# A nanobody on the helix and strands of a DUF6950 protein

The surface covered by this nanobody (VHH) consisted of a helical stretch, nearby strands and adjoining loops, with a mix of hydrophobic and charged side chains. It belonged to a DUF6950 domain-containing protein from Paracoccus methylarcula, and the sequence used may be one domain of that protein. Nothing was measured: all structures and outcomes here were computational predictions.

Target sequence: MRIIMTEVGDYIRATWGAHWQYGVVDCTMWPADWCVLAWGFDPAAAFRGAYADADGARDLIGGDMLVPLIDGEIGAYRRETAREGDVGVIRIAGLQVGAIRHLEKWAFRKPFGVGIVKLDAIAVWGV

Starting nanobody: QVQLQESGGGSVQPGGSLTLSCAASGYTSSFLVMGWFRQAPGKENEGVAAIDTYNGRTTYADSVKGRFTISRDNAKDTVYLRMNSLKPEDTAIYYCASFGDDPSRDVYDNYWGQGTQVTVSS

Modelled complex:
Amino acid sequence: MRIIMTEVGDYIRATWGAHWQYGVVDCTMWPADWCVLAWGFDPAAAFRGAYADADGARDLIGGDMLVPLIDGEIGAYRRETAREGDVGVIRIAGLQVGAIRHLEKWAFRKPFGVGIVKLDAIAVWGV
Amino acid sequence: QVQLQESGGGSVQPGGSLTLSCAASGYTSSFLVMGWFRQAPGKENEGVAAIDTYNGRTTYADSVKGRFTISRDNAKDTVYLRMNSLKPEDTAIYYCASFGDDPSRDVYDNYWGQGTQVTVSS
């Protein structure tokens, strides 16, 4: 059961102003922290904290590696149609970034604040 | 179109106080949060304080907790940052920011003011 999936809006508001830090609060870890809160497990468990700057992030998840890394942890939860509170991977400015499904759009973490866009996700996972 | 206007910046000595104001204008069908970011010389922007416009919950950077207070006007769309016990490291350009609906696009995004300078030192 998703204990707080209807509170994606609360998560966005509570974390909007958090300090950006690669490997801790960024475009990948922000949705992963949501999964921990909502589902009790971490799709980034294998690589959380494995990088500390933009170059490290590019080396680890560049070349479209984010989807395979998430699949390695939660591939069994792949789904075709996104639902509120699901996580996905979208493409922003040529990069794969993690996102949270909110009100039929995708919320993603920016260095300053949160963006919400209406895009098709490359991949979606839901519990 | 949303516009954010900061005021109240200036120079003070260490230990002093300032209060920043931010007035929002234009169409805003749903601001979800409003707050302050700052950029010090040679550093990246950092979130300072935010207030949830729905339930009033406040959050603060560890570096300012206990010294800064964010509050919101009951009439809405104005937020304040009361800064006490100012230190030289608080010197920065302070930007008002908000997260909400963009009526000209089918997205929610962040809105920024032009910034106001706060200088703590002689």
């Amino acid at each position: 059961m998703r204990i707080i999936m209807t509170e994606v809006g609360d998560y966005i508001r509570a974390t909007w102003g958090a300090h950006w830090q690669y490997g801790v609060v960024d475009c990948t870890m922000w949705p992963a922290d949501w999964c921990v809160l909502a589902w009790g497990f971490d799709p980034a468990a294998a690589f959380r904290g494995a990088y500390a700057d933009a170059d490290g992030a590019r080396d680890l998840i560049g070349g479209d590696m984010l989807v395979p890394l998430i699949d390695g942890e939660i591939g069994a939860y792949r789904r075709e149609t996104a639902r509120e509170g699901d996580v996905g991977v979208i493409r922003i400015a040529g990069l794969q970034v993690g996102a949270i499904r909110h009100l039929e759009k995708w919320a993603f973490r920016k260095p300053f604040g949160v963006g919400i866009v209406k895009l098709d996700a490359i991949a979606v996972w839901g519990v | 179109q949303v516009q954010l206007q900061e005021s109240g910046g200036g120079s003070v000595q260490p230990g002093g106080s300032l209060t920043l104001s931010c007035a929002a204008s234009g169409y805003t069908s749903s601001f979800l949060v409003m707050g302050w970011f700052r950029q010090a010389p040679g550093k990246e922007n950092e979130g300072v304080a935010a207030i949830d416009t729905y339930n009033g919950r406040t959050t603060y950077a560890d570096s300012v907790k206990g010294r800064f207070t964010i509050s919101r006007d009951n009439a809405k769309d104005t937020v304040y940052l009361r800064m006490n016990s100012l230190k030289p490291e608080d010197t920065a350009i302070y930007y008002c920011a908000s997260f909400g609906d963009d009526p000209s696009r089918d997205v929610y995004d962040n809105y920024w003011g032009q910034g106001t300078q706060v200088t703590v030192s002689s």

Numbering runs sequentially along each chain, without an antibody scheme. Target residues are always marked as such, and all others belong to the nanobody.

In the starting model, CDR1 and CDR2 met the target's helix around R13 and W16. CDR3 reached from target W16 to the strand carrying target V114 and I116, while framework residues F37, N45 and W112 lay against target F112. At each step, a script made one or two replacements in the reference, meaning the best design so far.

## The helical face and the neighbouring strand

Step 1 introduced L32T/D109S, which was predicted to destabilize the complex severely. L32 in CDR1 had rested against target R13, whereas D109 in CDR3 had no consistent partner. The variant could not be placed on the target with confidence, so there were no new contacts to inspect. Threonine is shorter and more polar than leucine and may have covered the arginine's hydrocarbon stem poorly, but either replacement could have been responsible.

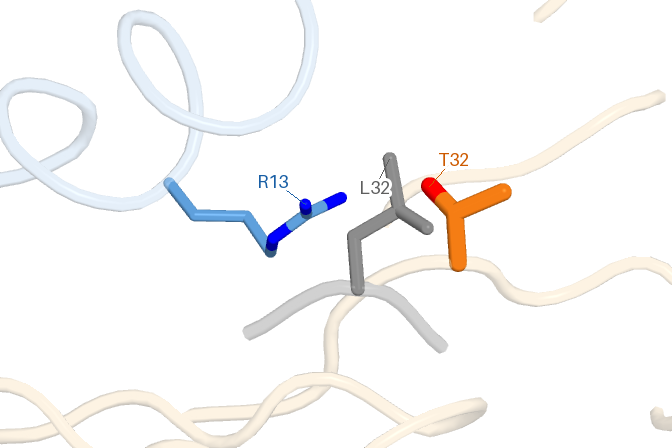
L32T beside target R13, with the old side chain in gray, the new one in orange and the target in blue. The close-ups each come from a single predicted structure, whose polar contacts are dashed; some don't hold up in repeat predictions, and the text doesn't count them.

In step 2, L32H/G35I was predicted to be highly damaging, and again no reliable binding arrangement emerged. Histidine put a polar ring where leucine had met target R13. G35, also in CDR1, had only grazed target W16, and a branched isoleucine there may have taken up room the tryptophan needed. The two effects could not be separated.

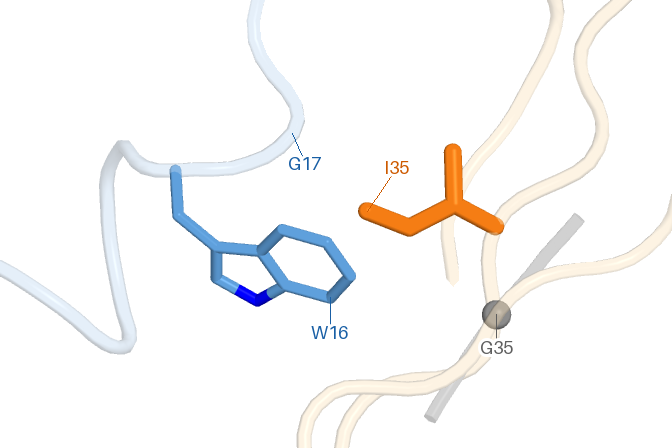
G35I near target W16 and G17.

Step 3 made A50Y/D52W in CDR2, and the predicted result was a strongly destabilized complex with no dependable docking position. A50 had packed against target W16. D52 had formed a salt bridge with target R13, although it also lay near the like charge of target D10. Two large aromatic side chains plausibly crowded the helix, and the charge opposite the arginine was gone as well.

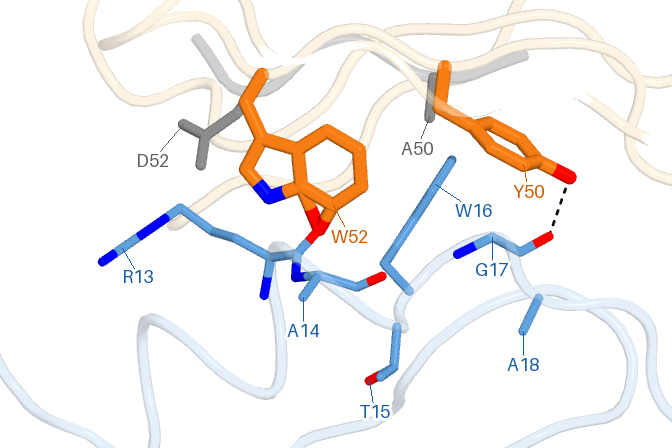
A50Y/D52W facing the target from R13 to A18, including W16.

Y108S/D109I, in CDR3, was step 4 and was predicted to do heavy damage. Y108 had lain against target I116, a hydrophobic contact that a small serine would struggle to supply, and isoleucine removed the charge at 109. With the variant's position on the target uncertain, the lost ring was only a possible explanation. The starting nanobody remained the reference.

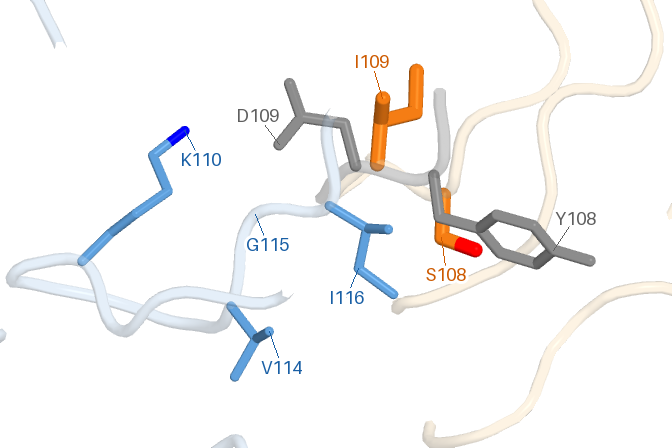
Y108S/D109I near target K110, V114, G115 and I116.

## CDR2 beside target R13

Step 5 tested D52L alone. It was predicted to destabilize the complex greatly, leaving no trustworthy model of the interface. Leucine could in principle pack against target R13 as the aspartate had, but it could not form the salt bridge. Pairing with the arginine apparently mattered more than any relief from the repulsion of target D10.

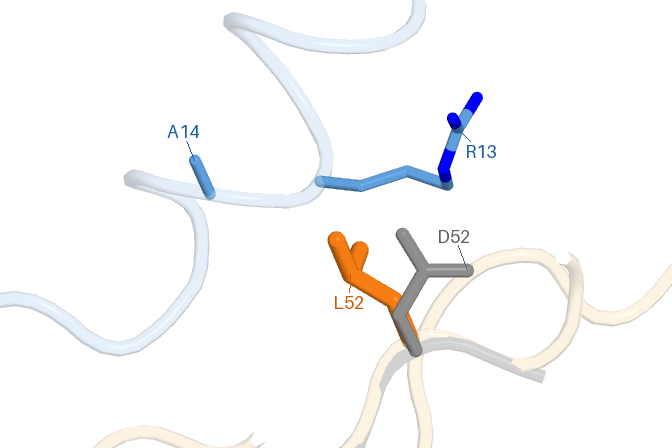
D52L near target R13 and A14, with the variant superimposed on the earlier design's pose.

Step 6 brought Y54I/G100A, which was predicted to stabilize the complex. Y54 in CDR2 had made only glancing contact with target R13, whereas I54 packed against it. An aliphatic side chain suits the stem of an arginine and can leave its charged tip free for a partner such as D52. Position 100 in CDR3 had no persistent target contact before or after, though alanine may have made the loop less flexible. Neither replacement was tested alone, so the credit belonged to the pair, and both entered the reference.

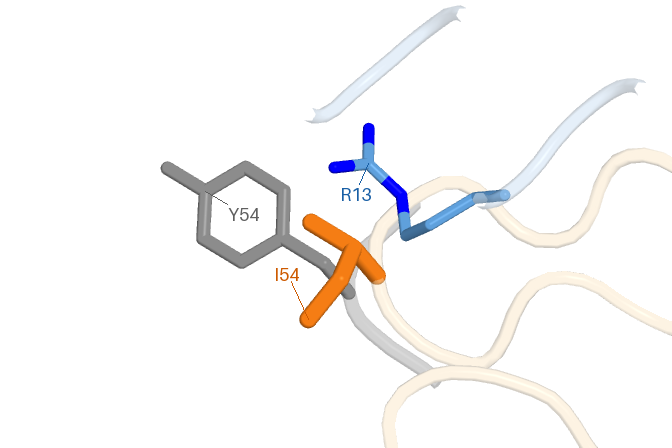
Y54I next to target R13.

## Polar contacts of CDR2 and CDR3

For N110R, in step 7, the prediction was severe damage. N110 in CDR3 had hydrogen-bonded to target W16 and to the backbone of target V114 while packing against target G113. Its compact amide, which can both donate and accept hydrogen bonds, thus linked the helix to the strand. The variant had no credible placement on the target, probably because the long, charged arginine could not reproduce that close geometry.

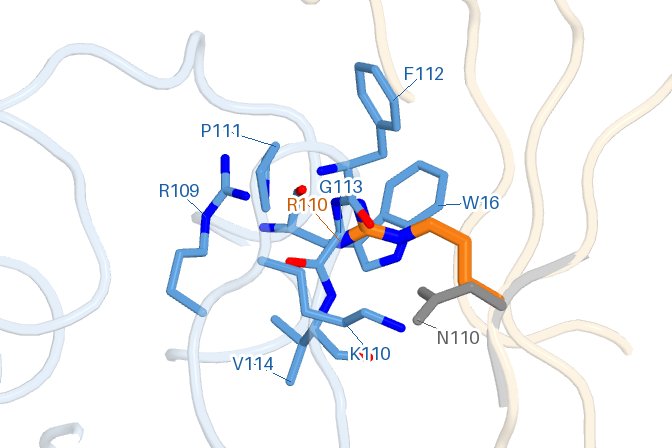
N110R near target W16 and the stretch from R109 to V114, with the variant superimposed on the earlier design's pose.

Step 8, D106Q, was predicted to destabilize the complex. The backbone of D106 in CDR3 had been hydrogen-bonded to target K105, but Q106 hardly reached that lysine. A new contact between Y108 and target L103 did not compensate. A short, acidic side chain may have helped hold this part of the loop near the positive charge.

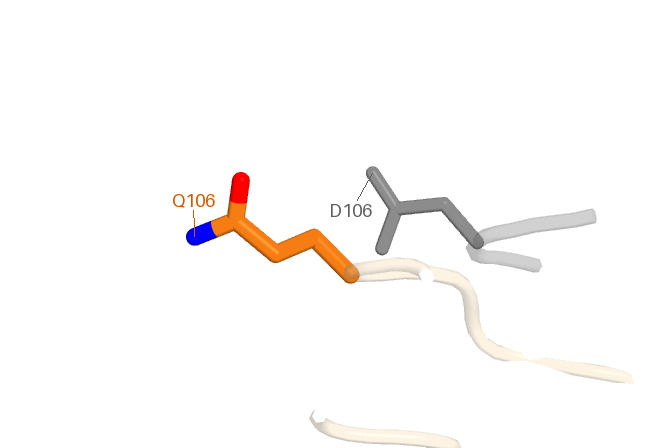
D106Q, with no target residue close enough to be drawn.

Step 9 made the conservative replacement D52N, which was predicted to be very damaging. D52 had packed against target R13 and formed a salt bridge with it, and with N52 the nanobody could no longer be docked convincingly. Because asparagine keeps nearly the same shape without the charge, this was the clearest sign that the negative charge mattered. It also fitted the earlier results with leucine and tryptophan.

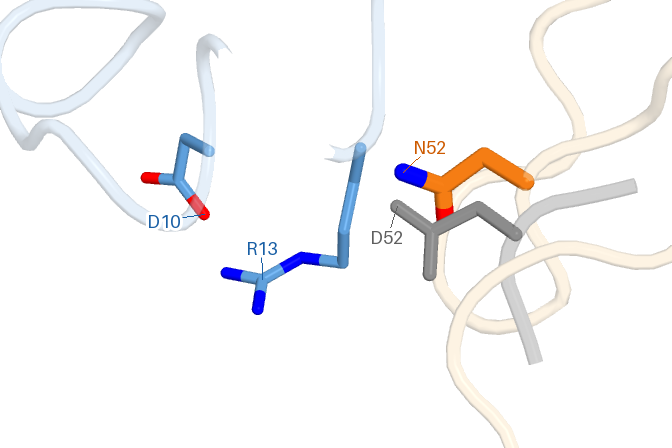
D52N beside target D10 and R13.

In step 10, V33I/D106E was predicted to be damaging. I33 in CDR1 packed against target R13 and W16 just as valine had, E106 kept the backbone hydrogen bond to target K105, and L32 gained a contact with target I3. These contacts did not explain the loss. Each replacement added a carbon, and either might have strained the fit. The design from step 6 stayed the reference.

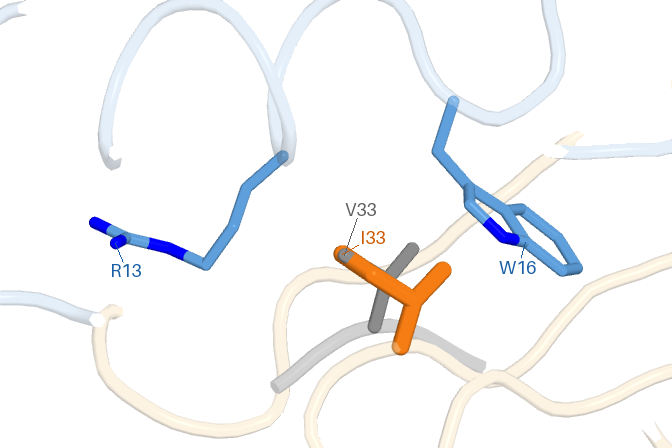
V33I against target R13 and W16.

## The base of CDR3 and the rim of the interface

Step 11 introduced F99L near the base of CDR3, a replacement predicted to be advantageous. F99 had packed against target I12, W16, V114 and I116, while L99 kept only the contact with target W16. Further along the loop, however, V107 now packed against target V117, Y108 formed a backbone-to-backbone hydrogen bond with target I116, and D109 made a salt bridge with target K110. E46 lost its contact with target H19, and D106 lost its backbone hydrogen bond to target K105 but was paired with that lysine by a salt bridge.

The smaller hydrophobic side chain may have let CDR3 settle along the target strand, so that giving up contacts at one position improved the fit of the whole loop. F99L was carried into the reference.

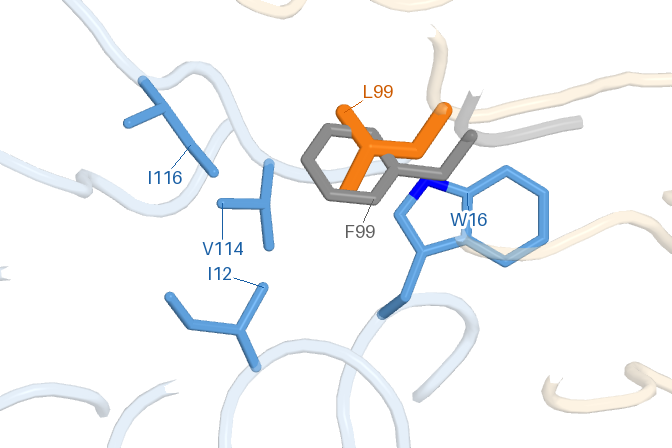
F99L among target I12, W16, V114 and I116.

S30G, in step 12, was predicted to be tolerated, with essentially no change. Neither serine nor glycine at this CDR1 position kept a lasting contact with the target, so removing the side chain presumably cost little. The reference kept S30.

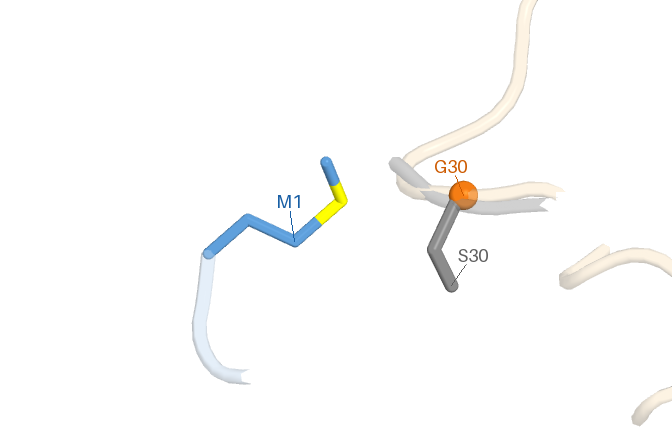
S30G near target M1.

Step 13 combined P103D/D106P in CDR3 and was predicted to destabilize the complex sharply. P103 had lacked a regular partner, and D103 formed a salt bridge with target K105. Meanwhile, P106 lost the aspartate's salt bridge to that lysine and made no stable contact in its place. Supplying the charge from another position was evidently not enough, perhaps because moving a proline also changed the shapes the loop could adopt.

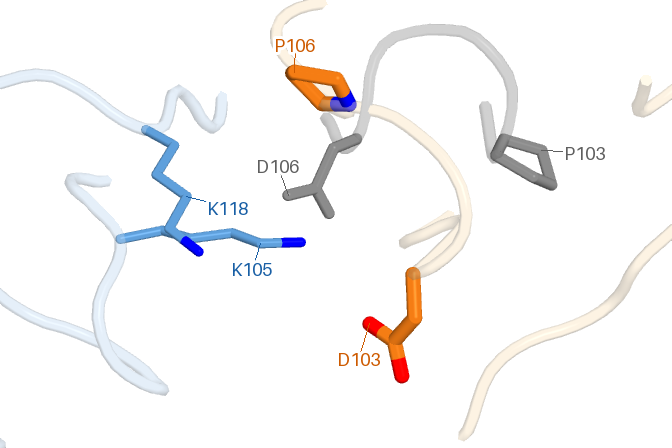
P103D/D106P near target K105 and K118.

## CDR3 and its surroundings along the target strand

With Y108R/N110G in step 14, the complex was predicted to be much less stable. R108 packed against target V117, giving up the tyrosine's packing and backbone hydrogen bond with target I116. G110 retained none of the asparagine's contacts with target W16, G113 and V114.

Other contacts shifted too. L99 reached target I116, the backbone of D102 bonded to target K105, and D106 left its salt bridge and packed against target V117. V107 lost target V117, and V33 lost target R13. The pattern suggested a loop that had slipped along the strand, though neither replacement could be blamed alone.

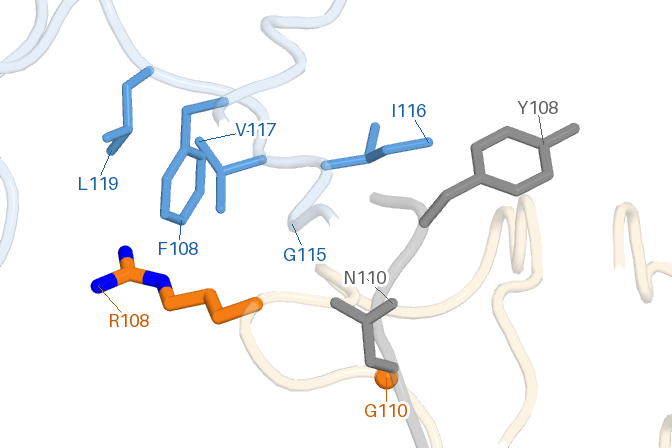
Y108R/N110G near target F108, G115, I116, V117 and L119, with the old nanobody superimposed on the new pose.

Step 15 paired S30G/D101E, and the predicted effect was neutral. Neither position engaged the target consistently before or after. Glutamate preserved the charge at 101 in CDR3, and its extra length apparently made no difference. Neither replacement was kept.

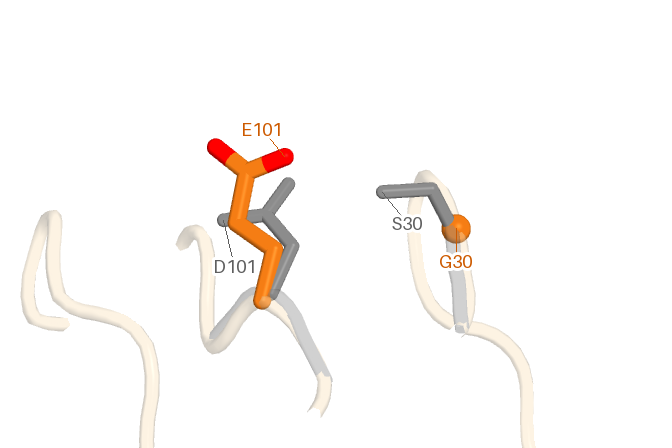
S30G/D101E, with no target residue near enough to be shown.

Step 16 tried L32Y/N110I, for which the prediction was a large destabilization. Y32 kept the leucine's contact with target R13, added packing against target I12 and hydrogen-bonded to target H102. I110 packed against target W16, but lost the hydrogen bonds to target W16 and V114 and the contact with target G113. Losing the amide was a plausible cause, consistent with the arginine and glycine variants, although a cost from Y32 could not be excluded.

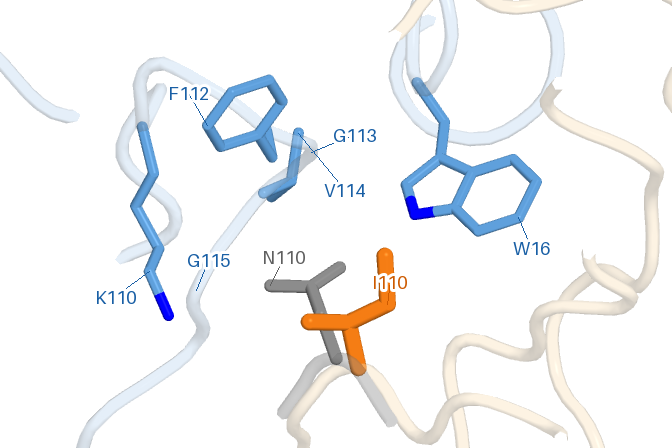
N110I near target W16, K110 and the stretch from F112 to G115.

In step 17, V107D was predicted to destabilize the complex. D107 still packed against target V117 and added a hydrogen bond to the backbone of target K118. N110 also gained one to the backbone of target F112, while V33 lost contact with target R13. Placing a carboxylate against a hydrophobic valine may have cost more in shed water than the new bonds returned.

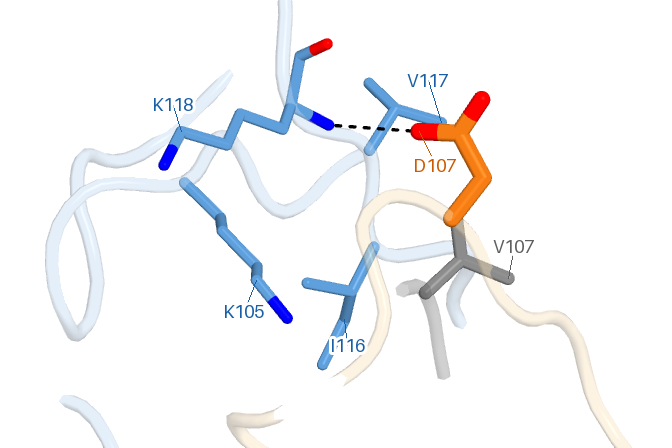
V107D near target K105, I116, V117 and K118.

Step 18 introduced L99E, which was predicted to be severely damaging. L99 had packed against target W16, and the glutamate variant gave no convincing bound arrangement. Phenylalanine and leucine had both been accommodated here, which suggested that these hydrophobic surroundings were a poor place to bury a charge.

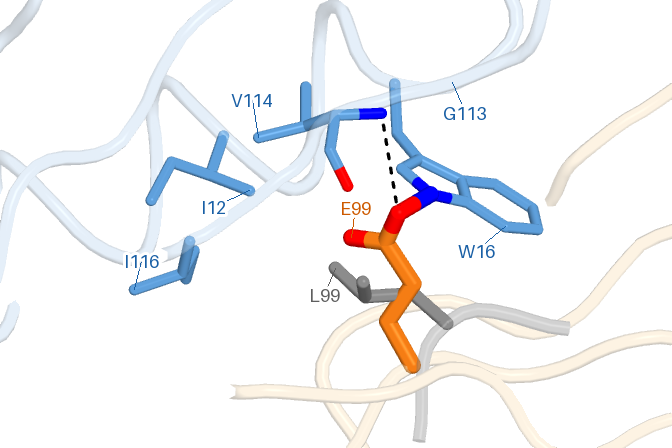
L99E among target I12, W16, G113, V114 and I116.

## What this surface wants from a binder

The best design was the reference from step 11, carrying Y54I/F99L/G100A. Its complex was predicted to be far more stable than the starting one, and its interface was modelled with confidence.

Final nanobody: QVQLQESGGGSVQPGGSLTLSCAASGYTSSFLVMGWFRQAPGKENEGVAAIDTINGRTTYADSVKGRFTISRDNAKDTVYLRMNSLKPEDTAIYYCASLADDPSRDVYDNYWGQGTQVTVSS

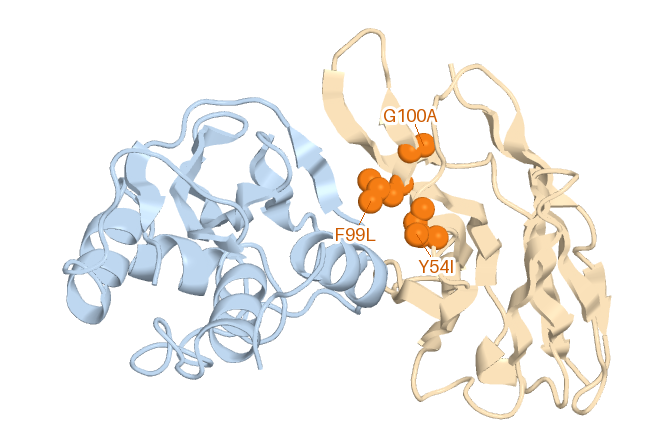
The whole final complex, with the target in pale blue, the nanobody in pale orange and the side chains changed by Y54I/F99L/G100A as orange spheres.

At target R13, the predictions favored a negative charge from D52, with aliphatic packing from L32, V33 and I54 around it. Target W16 was covered by V33, F37, A50, A97 and L99. Position 99 did best with a medium-sized hydrophobic side chain, leucine being preferred to phenylalanine and strongly to glutamate. The framework contacts with target F112 persisted but were never tested.

Along CDR3, the predictions favored aspartate at 106 facing target K105, hydrophobic V107 and Y108 against target V117 and I116, and the small amide of N110 linking target W16 to the backbone of target V114. D109 added a salt bridge with target K110. Positions 30 and 101 tolerated the modest replacements tried.

The predictions argued against neutralizing D52, replacing N110 or D106, and putting acidic side chains at 99 or 107. Bulky residues at 35 and 50 and the loss of L32 or Y108 were also disfavored, though only in paired replacements. Extra contacts alone were a poor guide: the favored nanobody matched charge and size at the helix and let CDR3 lie along the target strand.